# Nanobody substitutions at the interface with an AIG2-like protein

The target was a gamma-glutamylcyclotransferase AIG2-like domain-containing protein from flowering plants (Mesangiospermae), possibly represented by a single domain. The site was largely helical, with contributions from strands and loops.

Target sequence: MCVFIYGAERSARSTFPDLLNFRVARLNGFRRVFAHVAPIFFERGIARPETKEISSLSVEPCDGENLIVTVFEIGKSEIPAFIERELEFRFLAVVTETLEGKPFENPAVLCGRYSDEEFFQIRCKGSKEVYFQSYGRYNIDKIWRDDILPCRAYLRHCVLAAKNLGSAAYDNFLDHTFLGDRKTTIREYLSTTGAGIMEEEPPESLKSRYGG

Starting nanobody (VHH) sequence: EVQLVESGGGVVQPGGSLRLSCAASGFTFSDNSMYWYRQAAGIERELIASITVNGIGAYVDSVKGRFTISRDNSENTMYLQMNSLRAEDTGLYYCAKADPKPSPLSDPSYRRTEVWGQGTLVTVSS

Here is the predicted structure of the unmutated complex.
């Protein structure tokens, strides 16, 4: 059972067409943070390195926080592909609950914040050449940073995806998702220095991909 | 339908220069980052240089300062200028584009099937 941190049902079904039991759930004790440097945003030309608007999401432990997430199941044969896609993250077993607070019986896998040092040593086997193949090709020297801002097209996509799940999920995304400072919520960001992001359409070739 | 055709390889003395070209068709070239790989005998194909849609180049340490990647979007062509060539630069050189796959979690997962051409041979020998 895989736990999504932002609730893009269309993206999940595109990636895993045979997924089962897609549902909205609550995850206690975690917050969302825009601190992950995503190579795909550079590949697609939507990263803005000059303004540091380059990040995607992950989650990390935080007492007193709670998230509305999506949960779904994938077949055993899909697990290797899932692991390969999400090797940048730490895999955690978590218990989710209904929005009413009833725990689901089975734990889910969550993709959480990881470590640049552990990633380099374990995933890249200490090889700068292997690291170049995925990150150096975009001039990325760290994949976890606290001084970066959301990729604009990706943030818009996440907000729209949360809105599509209903007002509870939308408000939860805005109020329990943070910039790298872990103080500025997405609600505050979009009303201040991030004003205008929600009105920026993605590039034409990417509209279906980043449309919520 | 995607076609990538490399040219410009040849035999050159150590310290010499070559300019490789990659003619691309079958996709919107200006929307794609482009890449140069090389393959020496008995070694797996390795990425050595990249250029983003915005024209920003990146290089492995072994070629940085000697090789320059560039692109001409009006001609659908990518180039690799190779200076100060060394014997260890000998190999087949391929141009490539990535074919990224979506992720349900954050879209940034990156483990891609590359699309590439047939290669052009560079031989650096005295």
């Amino acid at each position: 059972m895989c736990v999504f941190i932002y609730g893009a049902e269309r993206s999940a079904r595109s990636t895993f067409p045979d997924l089962l039991n897609f549902r909205v759930a609550r995850l206690n004790g975690f917050r969302r943070v825009f601190a992950h440097v995503a190579p795909i945003f550079f590949e697609r030309g939507i990263a803005r390195p000059e303004t540091k608007e380059i990040s995607s999401l992950s989650v990390e432990p935080c007492d007193g926080e709670n998230l509305i997430v999506t949960v779904f199941e994938i077949g055993k044969s899909e697990i290797p592909a899932f692991i390969e896609r999400e090797l940048e993250f730490r895999f955690l077993a978590v218990v989710t609950e209904t929005l009413e607070g009833k725990p689901f019986e089975n734990p889910a896998v969550l993709c959480g914040r990881y470590s640049d040092e552990e990633f380099f040593q374990i995933r890249c086997k200490g090889s700068k050449e292997v690291y170049f193949q995925s990150y150096g090709r975009y001039n990325i020297d760290k994949i976890w940073r606290d001084d970066i801002l959301p990729c604009r097209a990706y943030l818009r996509h996440c907000v729209l995806a949360a809105k599509n799940l209903g007002s509870a999920a939308y408000d939860n995304f805005l109020d329990h998702t943070f910039l790298g400072d872990r103080k500025t919520t997405i609600r505050e960001y979009l009303s201040t220095t991030g004003a205008g992001i929600m009105e920026e359409e993605p590039p034409e070739s990417l509209k279906s991909r980043y449309g919520g | 339908e995607v076609q990538l055709v490399e040219s410009g390889g040849g035999v050159v003395q150590p310290g010499g220069s070559l300019r490789l070209s990659c003619a691309a068709s079958g996709f919107t070239f200006s929307d794609n980052s482009m890449y140069w790989y090389r393959q020496a005998a008995g070694i797996e194909r390795e990425l050595i240089a990249s250029i983003t849609v915005n024209g920003i180049g990146a290089y492995v340490d072994s070629v940085k300062g000697r090789f320059t990647i560039s692109r001409d979007n009006s001609e659908n062509t990518m180039y690799l200028q190779m200076n100060s060539l060394r014997a260890e630069d000998t190999g087949l050189y391929y141009c490539a584009k990535a074919d990224p796959k979506p992720s349900p979690l954050s879209d940034p997962s990156y483990r891609r099937t590359e699309v590439w051409g047939q290669g052009t041979l560079v031989t650096v020998s005295s």

Residues were numbered sequentially along each chain, not by an antibody scheme. The site included an aromatic cluster (F4, F16, F72 and F82), a helix carrying I40 and E43, and a segment around F132 and R137. All structures and effects on binding were computed, not measured.

## Trial 1: A58Y

In CDR2, A58 rested against target R137. With tyrosine in its place, the variant was predicted to bind more weakly than the parent, the best design so far. No reliable binding pose emerged, but the ring may have been too large for the space beside R137.

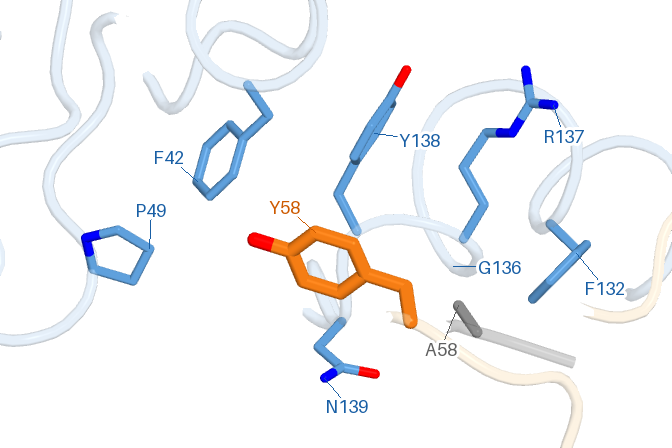
A58Y, with the old side chain in gray, the new one in orange and target residues, including F132 and R137, in blue. Dashes in these pictures mark polar contacts in a single prediction; only those that persist from model to model count as bonds in the text.

## Trial 2: L105F

CDR3 residue L105, which lay against target E86, became phenylalanine. The substitution was predicted to be harmless but offered no advantage and was not kept. F105 reached target C2, F4, F16, F72 and F82 as well as E86, so the aromatic cluster apparently had room for a ring without rewarding it.

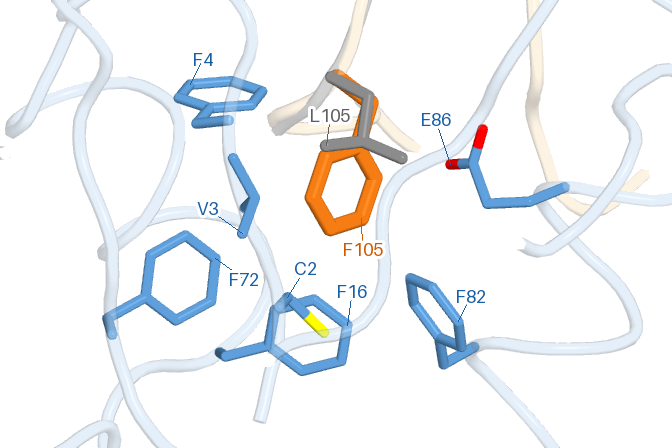
L105F with target F4, F16, F72, F82 and E86.

## Trial 3: A58G

Glycine removed the methyl group of A58, the residue lying against target R137. This was expected to hurt binding, and the parent was retained. The variant could not be placed with confidence; lost packing or a more flexible backbone may have been responsible.

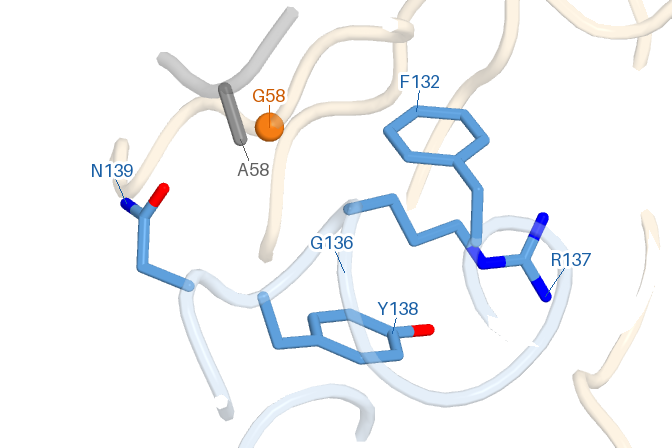
A58G beside target F132, G136 and R137.

## Trial 4: A58G+P102Y+D107E

Alongside A58, the neighbor of target R137, two CDR3 residues changed: P102, which grazed target S14, and D107, which had no stable partner. The combination was predicted to diminish binding and gave no dependable pose. A58G, already unfavorable alone, could have accounted for this, leaving the other two effects unknown.

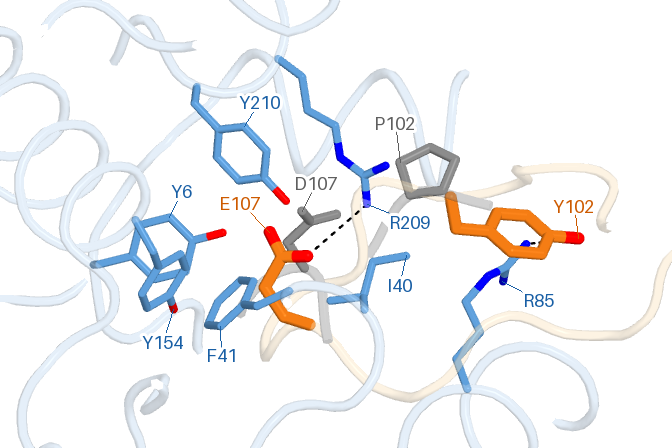
D107E and P102Y with target I40, F41, R209 and Y210.

## Trial 5: A58F+S109Q+Y110V

In the parent, A58 met target R137, while CDR3 residue S109 brushed target R85 and Y110 brushed I40 and R85. The triple variant was predicted to bind more weakly, and its position on the target was uncertain. Crowding by a ring at position 58 would fit the A58Y result, although no substitution was isolated.

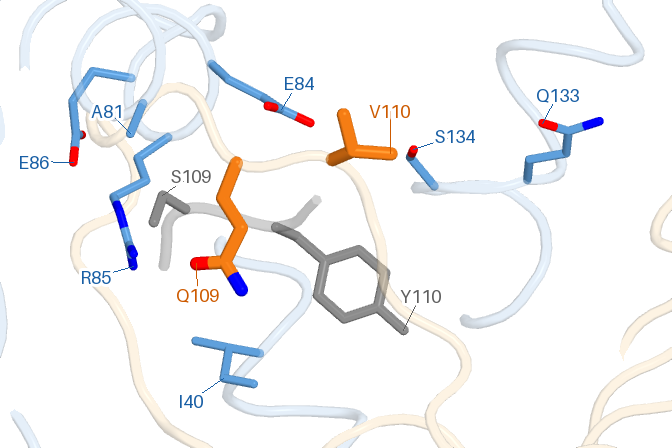
S109Q and Y110V laid onto the parent's pose, near target I40, E84 and R85.

## Trial 6: S33K+S103N+S106T

CDR1 residue S33 hydrogen-bonded to the backbone of target E43. In CDR3, S103 lightly touched target S11, T15 and R209, and the S106 backbone bonded to target Y154. Replacing all three serines was predicted to be harmful. No trustworthy pose was obtained, so the cause stayed open, though a long lysine may have been unable to reproduce the short-range bond of S33.

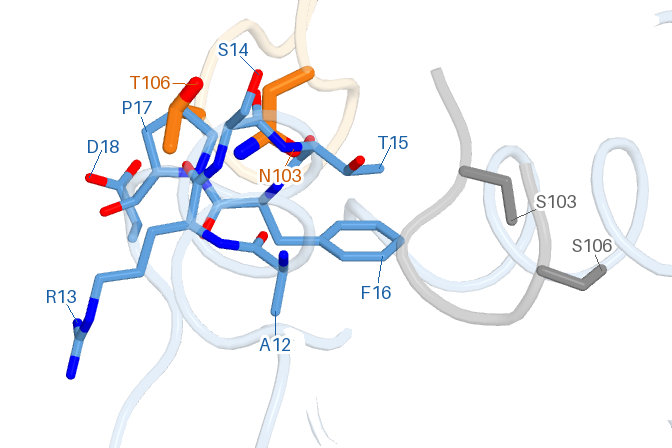
S103N and S106T laid onto the parent's pose, near target S14, T15 and F16.

## Trial 7: A58N

Asparagine put a polar amide where A58 had met target R137. It was expected to hurt, and the complex could not be modelled reliably. Since glycine, asparagine and tyrosine each fared worse than alanine, the position seemed to need a side chain, but a very small one.

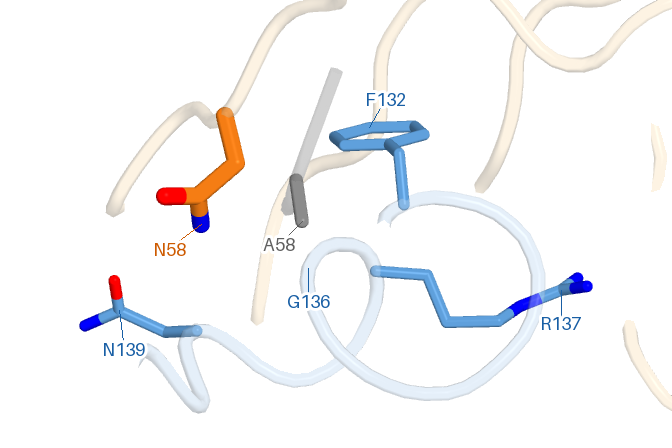
A58N with target F132, G136, R137 and N139.

## Trial 8: P100L

CDR3 residue P100, which made no lasting contact with the target, became leucine. This variant was predicted to bind far more tightly and became the parent. L100 packed against target I40 and E43, and binder L105 gained contact with target F16. Leucine probably covered nonpolar surface on I40 and the stem of E43 that proline had not reached. Removing proline's backbone constraint may also have helped the loop settle.

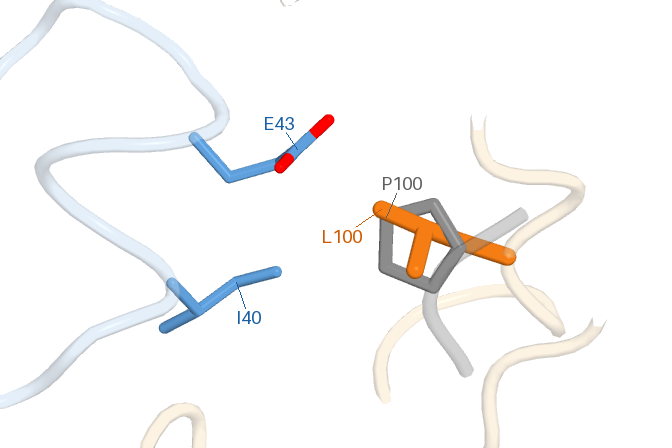
P100L with target I40 and E43.

## Trial 9: Y35E+A98Y+P108S

CDR1 residue Y35 hydrogen-bonded to target E43 and Y138 and lay against E43 and R137. In CDR3, A98 grazed target E43, and P108 sat on target H36, A38 and S56. Together the substitutions were predicted to diminish binding, and they were dropped.

E35 formed a salt bridge with target R137, which Y98 only brushed, and S108 bonded to target E88 and the R85 backbone. These gains perhaps failed to offset the loss of the Y35 hydrogen bonds, the P108 packing and a bond from framework Y37 to target R137.

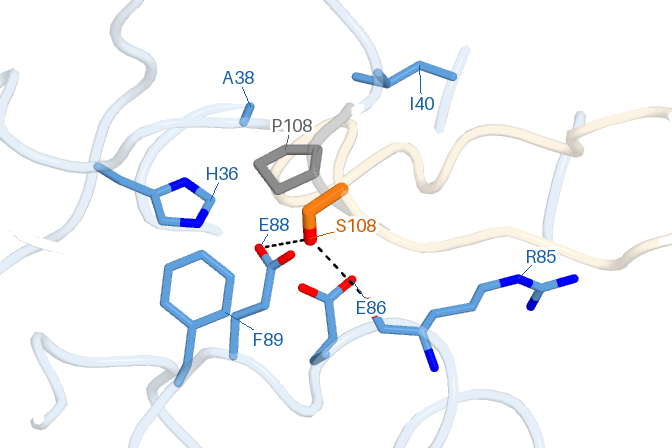
P108S with target H36, A38, R85 and E88.

## Trial 10: P102D

P102 had no persistent target contact in this parent. Aspartate was predicted to leave binding about the same and was not adopted. D102 only skimmed target R44 and R209, forming no salt bridge, and the binder's S103 backbone lost its bond to R209. The new charge was probably too loosely paired to add much.

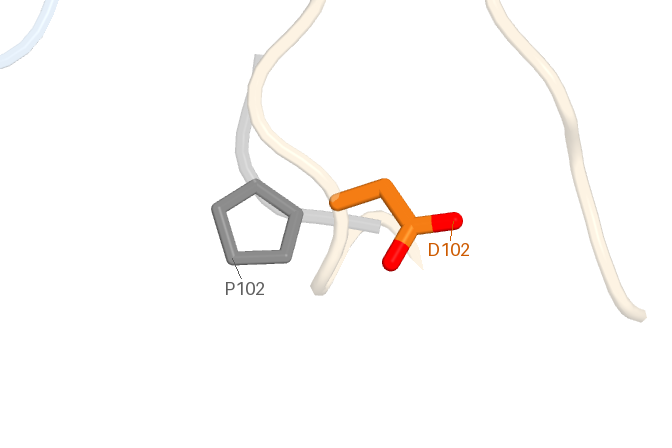
P102D, with no target residue near enough to be drawn.

## Trial 11: Y110I

Y110, which leaned on target I40, became isoleucine. The variant was predicted to bind more weakly and was set aside. I110 lay against target E84 and R85 instead. Binder L105 lost its backbone bond to target Y6 and its contact with F16, and binder P108 left target A38, suggesting that the tyrosine had helped position CDR3.

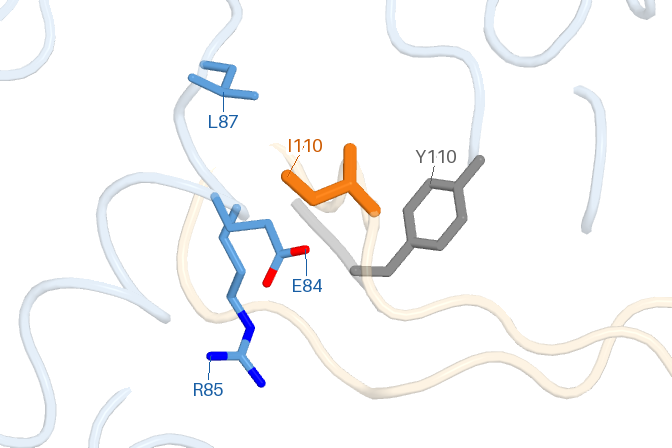
Y110I with target E84, R85 and L87, the parent laid onto the new pose.

## Trial 12: A58G+D107E+P108A

In this parent, D107 formed salt bridges with target R44 and R209, bonded to Y210 and lay against I40, F41 and Y210. A58 met target R137, and P108 covered target H36, A38 and S56. The combination was predicted to be harmful and was not kept.

The longer E107 held target R209 but exchanged its other partners for S11 and H157, while G58 and A108 made only glancing contacts. Binder L105 again lost target Y6 and F16. Looser packing and a rearranged loop were both plausible causes.

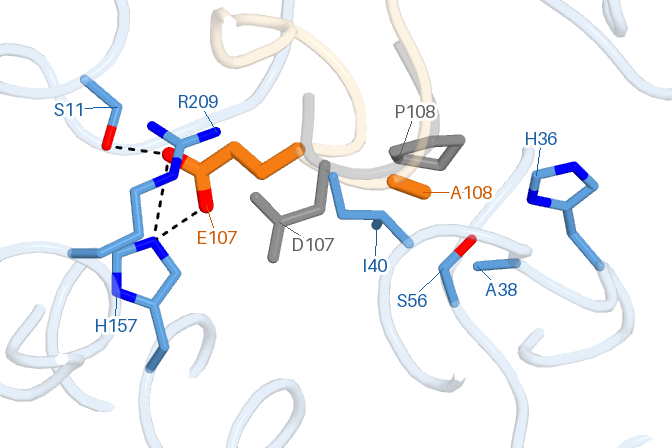
D107E and P108A with target S11, H36, H157 and R209.

## Trial 13: L105I

L105 now sat among target F4, A12, T15, F16 and F72, with its backbone bonded to Y6. Isoleucine was predicted to be harmless, without improving on the parent, which was retained. The pose shifted: I105 met target F16 and E78, while binder P108 and S109 lost contacts. The contacts did not explain the neutral result, but together with L105F it suggested tolerance for different hydrophobic shapes.

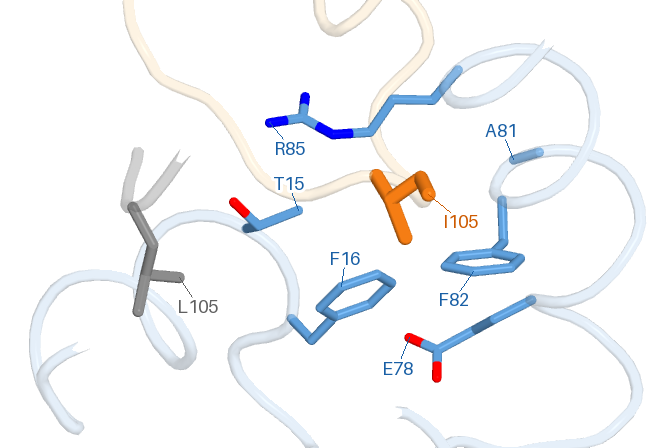
L105I with target F16, E78 and F82, the parent laid onto the new pose.

## Trial 14: D31L

CDR1 residue D31, in marginal contact with target S205, became leucine. This was predicted to diminish binding sharply. L31 remained just as marginal, while binder S103 lost its backbone bond to target R209 and binder P104 parted from target T15. The local contacts did not explain so large an effect, although a hydrophobic side chain may have been ill suited to the interface rim.

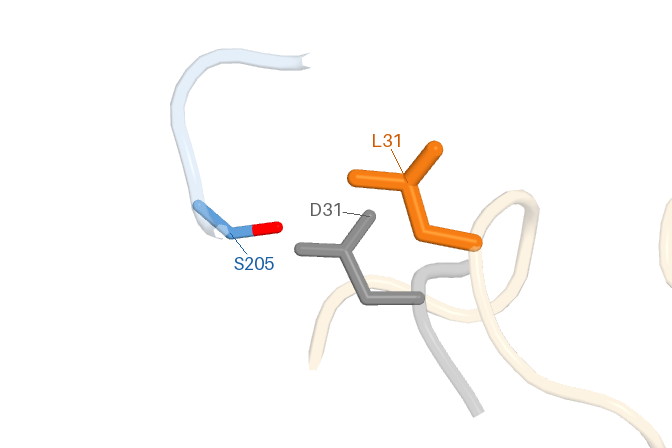
D31L with target S205.

## Trial 15: D31N+Y35H+T52D

D31 grazed target S205, Y35 bonded to target E43 and Y138 while lying against E43 and R137, and CDR2 residue T52 had no stable partner. The combination was predicted to boost binding greatly and was carried forward.

H35 hydrogen-bonded to target E43 and R137 and packed against R137 and Y138. N31 made only light contacts, and D52 no lasting ones. Binder S33 traded its earlier bond for one to the target F42 backbone and a backbone-to-backbone bond with E43, while binder S50 lost its bond to the target R137 backbone. The smaller histidine ring may have let CDR1 approach more closely, but no single substitution could be credited.

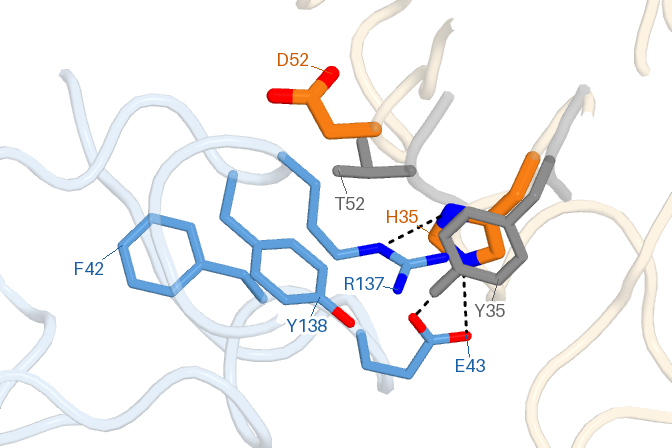
Y35H and T52D with target F42, E43, R137 and Y138.

## The best design

The best design carried D31N+Y35H+T52D+P100L and was predicted to bind far more tightly than the start, with a confidently modelled interface.

Final sequence: EVQLVESGGGVVQPGGSLRLSCAASGFTFSNNSMHWYRQAAGIERELIASIDVNGIGAYVDSVKGRFTISRDNSENTMYLQMNSLRAEDTGLYYCAKADLKPSPLSDPSYRRTEVWGQGTLVTVSS

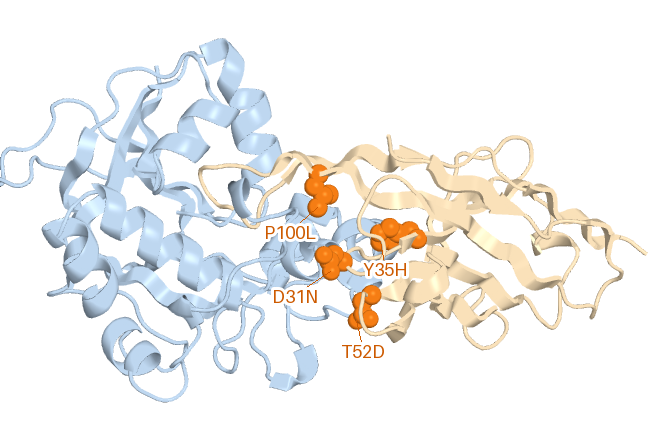
The final complex, with the target in pale blue, the binder in pale orange and side chains that differ from the start as orange spheres.

## What the predictions favored

The predictions favored a CDR3 with hydrophobic anchors: L100 on target I40 and E43, Y110 on target P39 and I40, and a sizeable nonpolar residue at 105 by the aromatic cluster. Leucine at 100 gave the clearest single gain, whereas leucine, isoleucine and phenylalanine all served at 105. The best design also kept D107 paired with target R209 and P108 against target H36 and S56, though these were varied only in combinations.

Around target E43 and R137, the favored arrangement was polar: serine at 33 bonding to the target backbone, histidine at 35 bridging both residues, and binder Y37 and E114 holding R137. Histidine was supported only together with N31 and D52. The predictions favored keeping alanine at 58, against target F132 and R137, and avoiding glycine or larger side chains there, isoleucine at 110 and leucine at 31.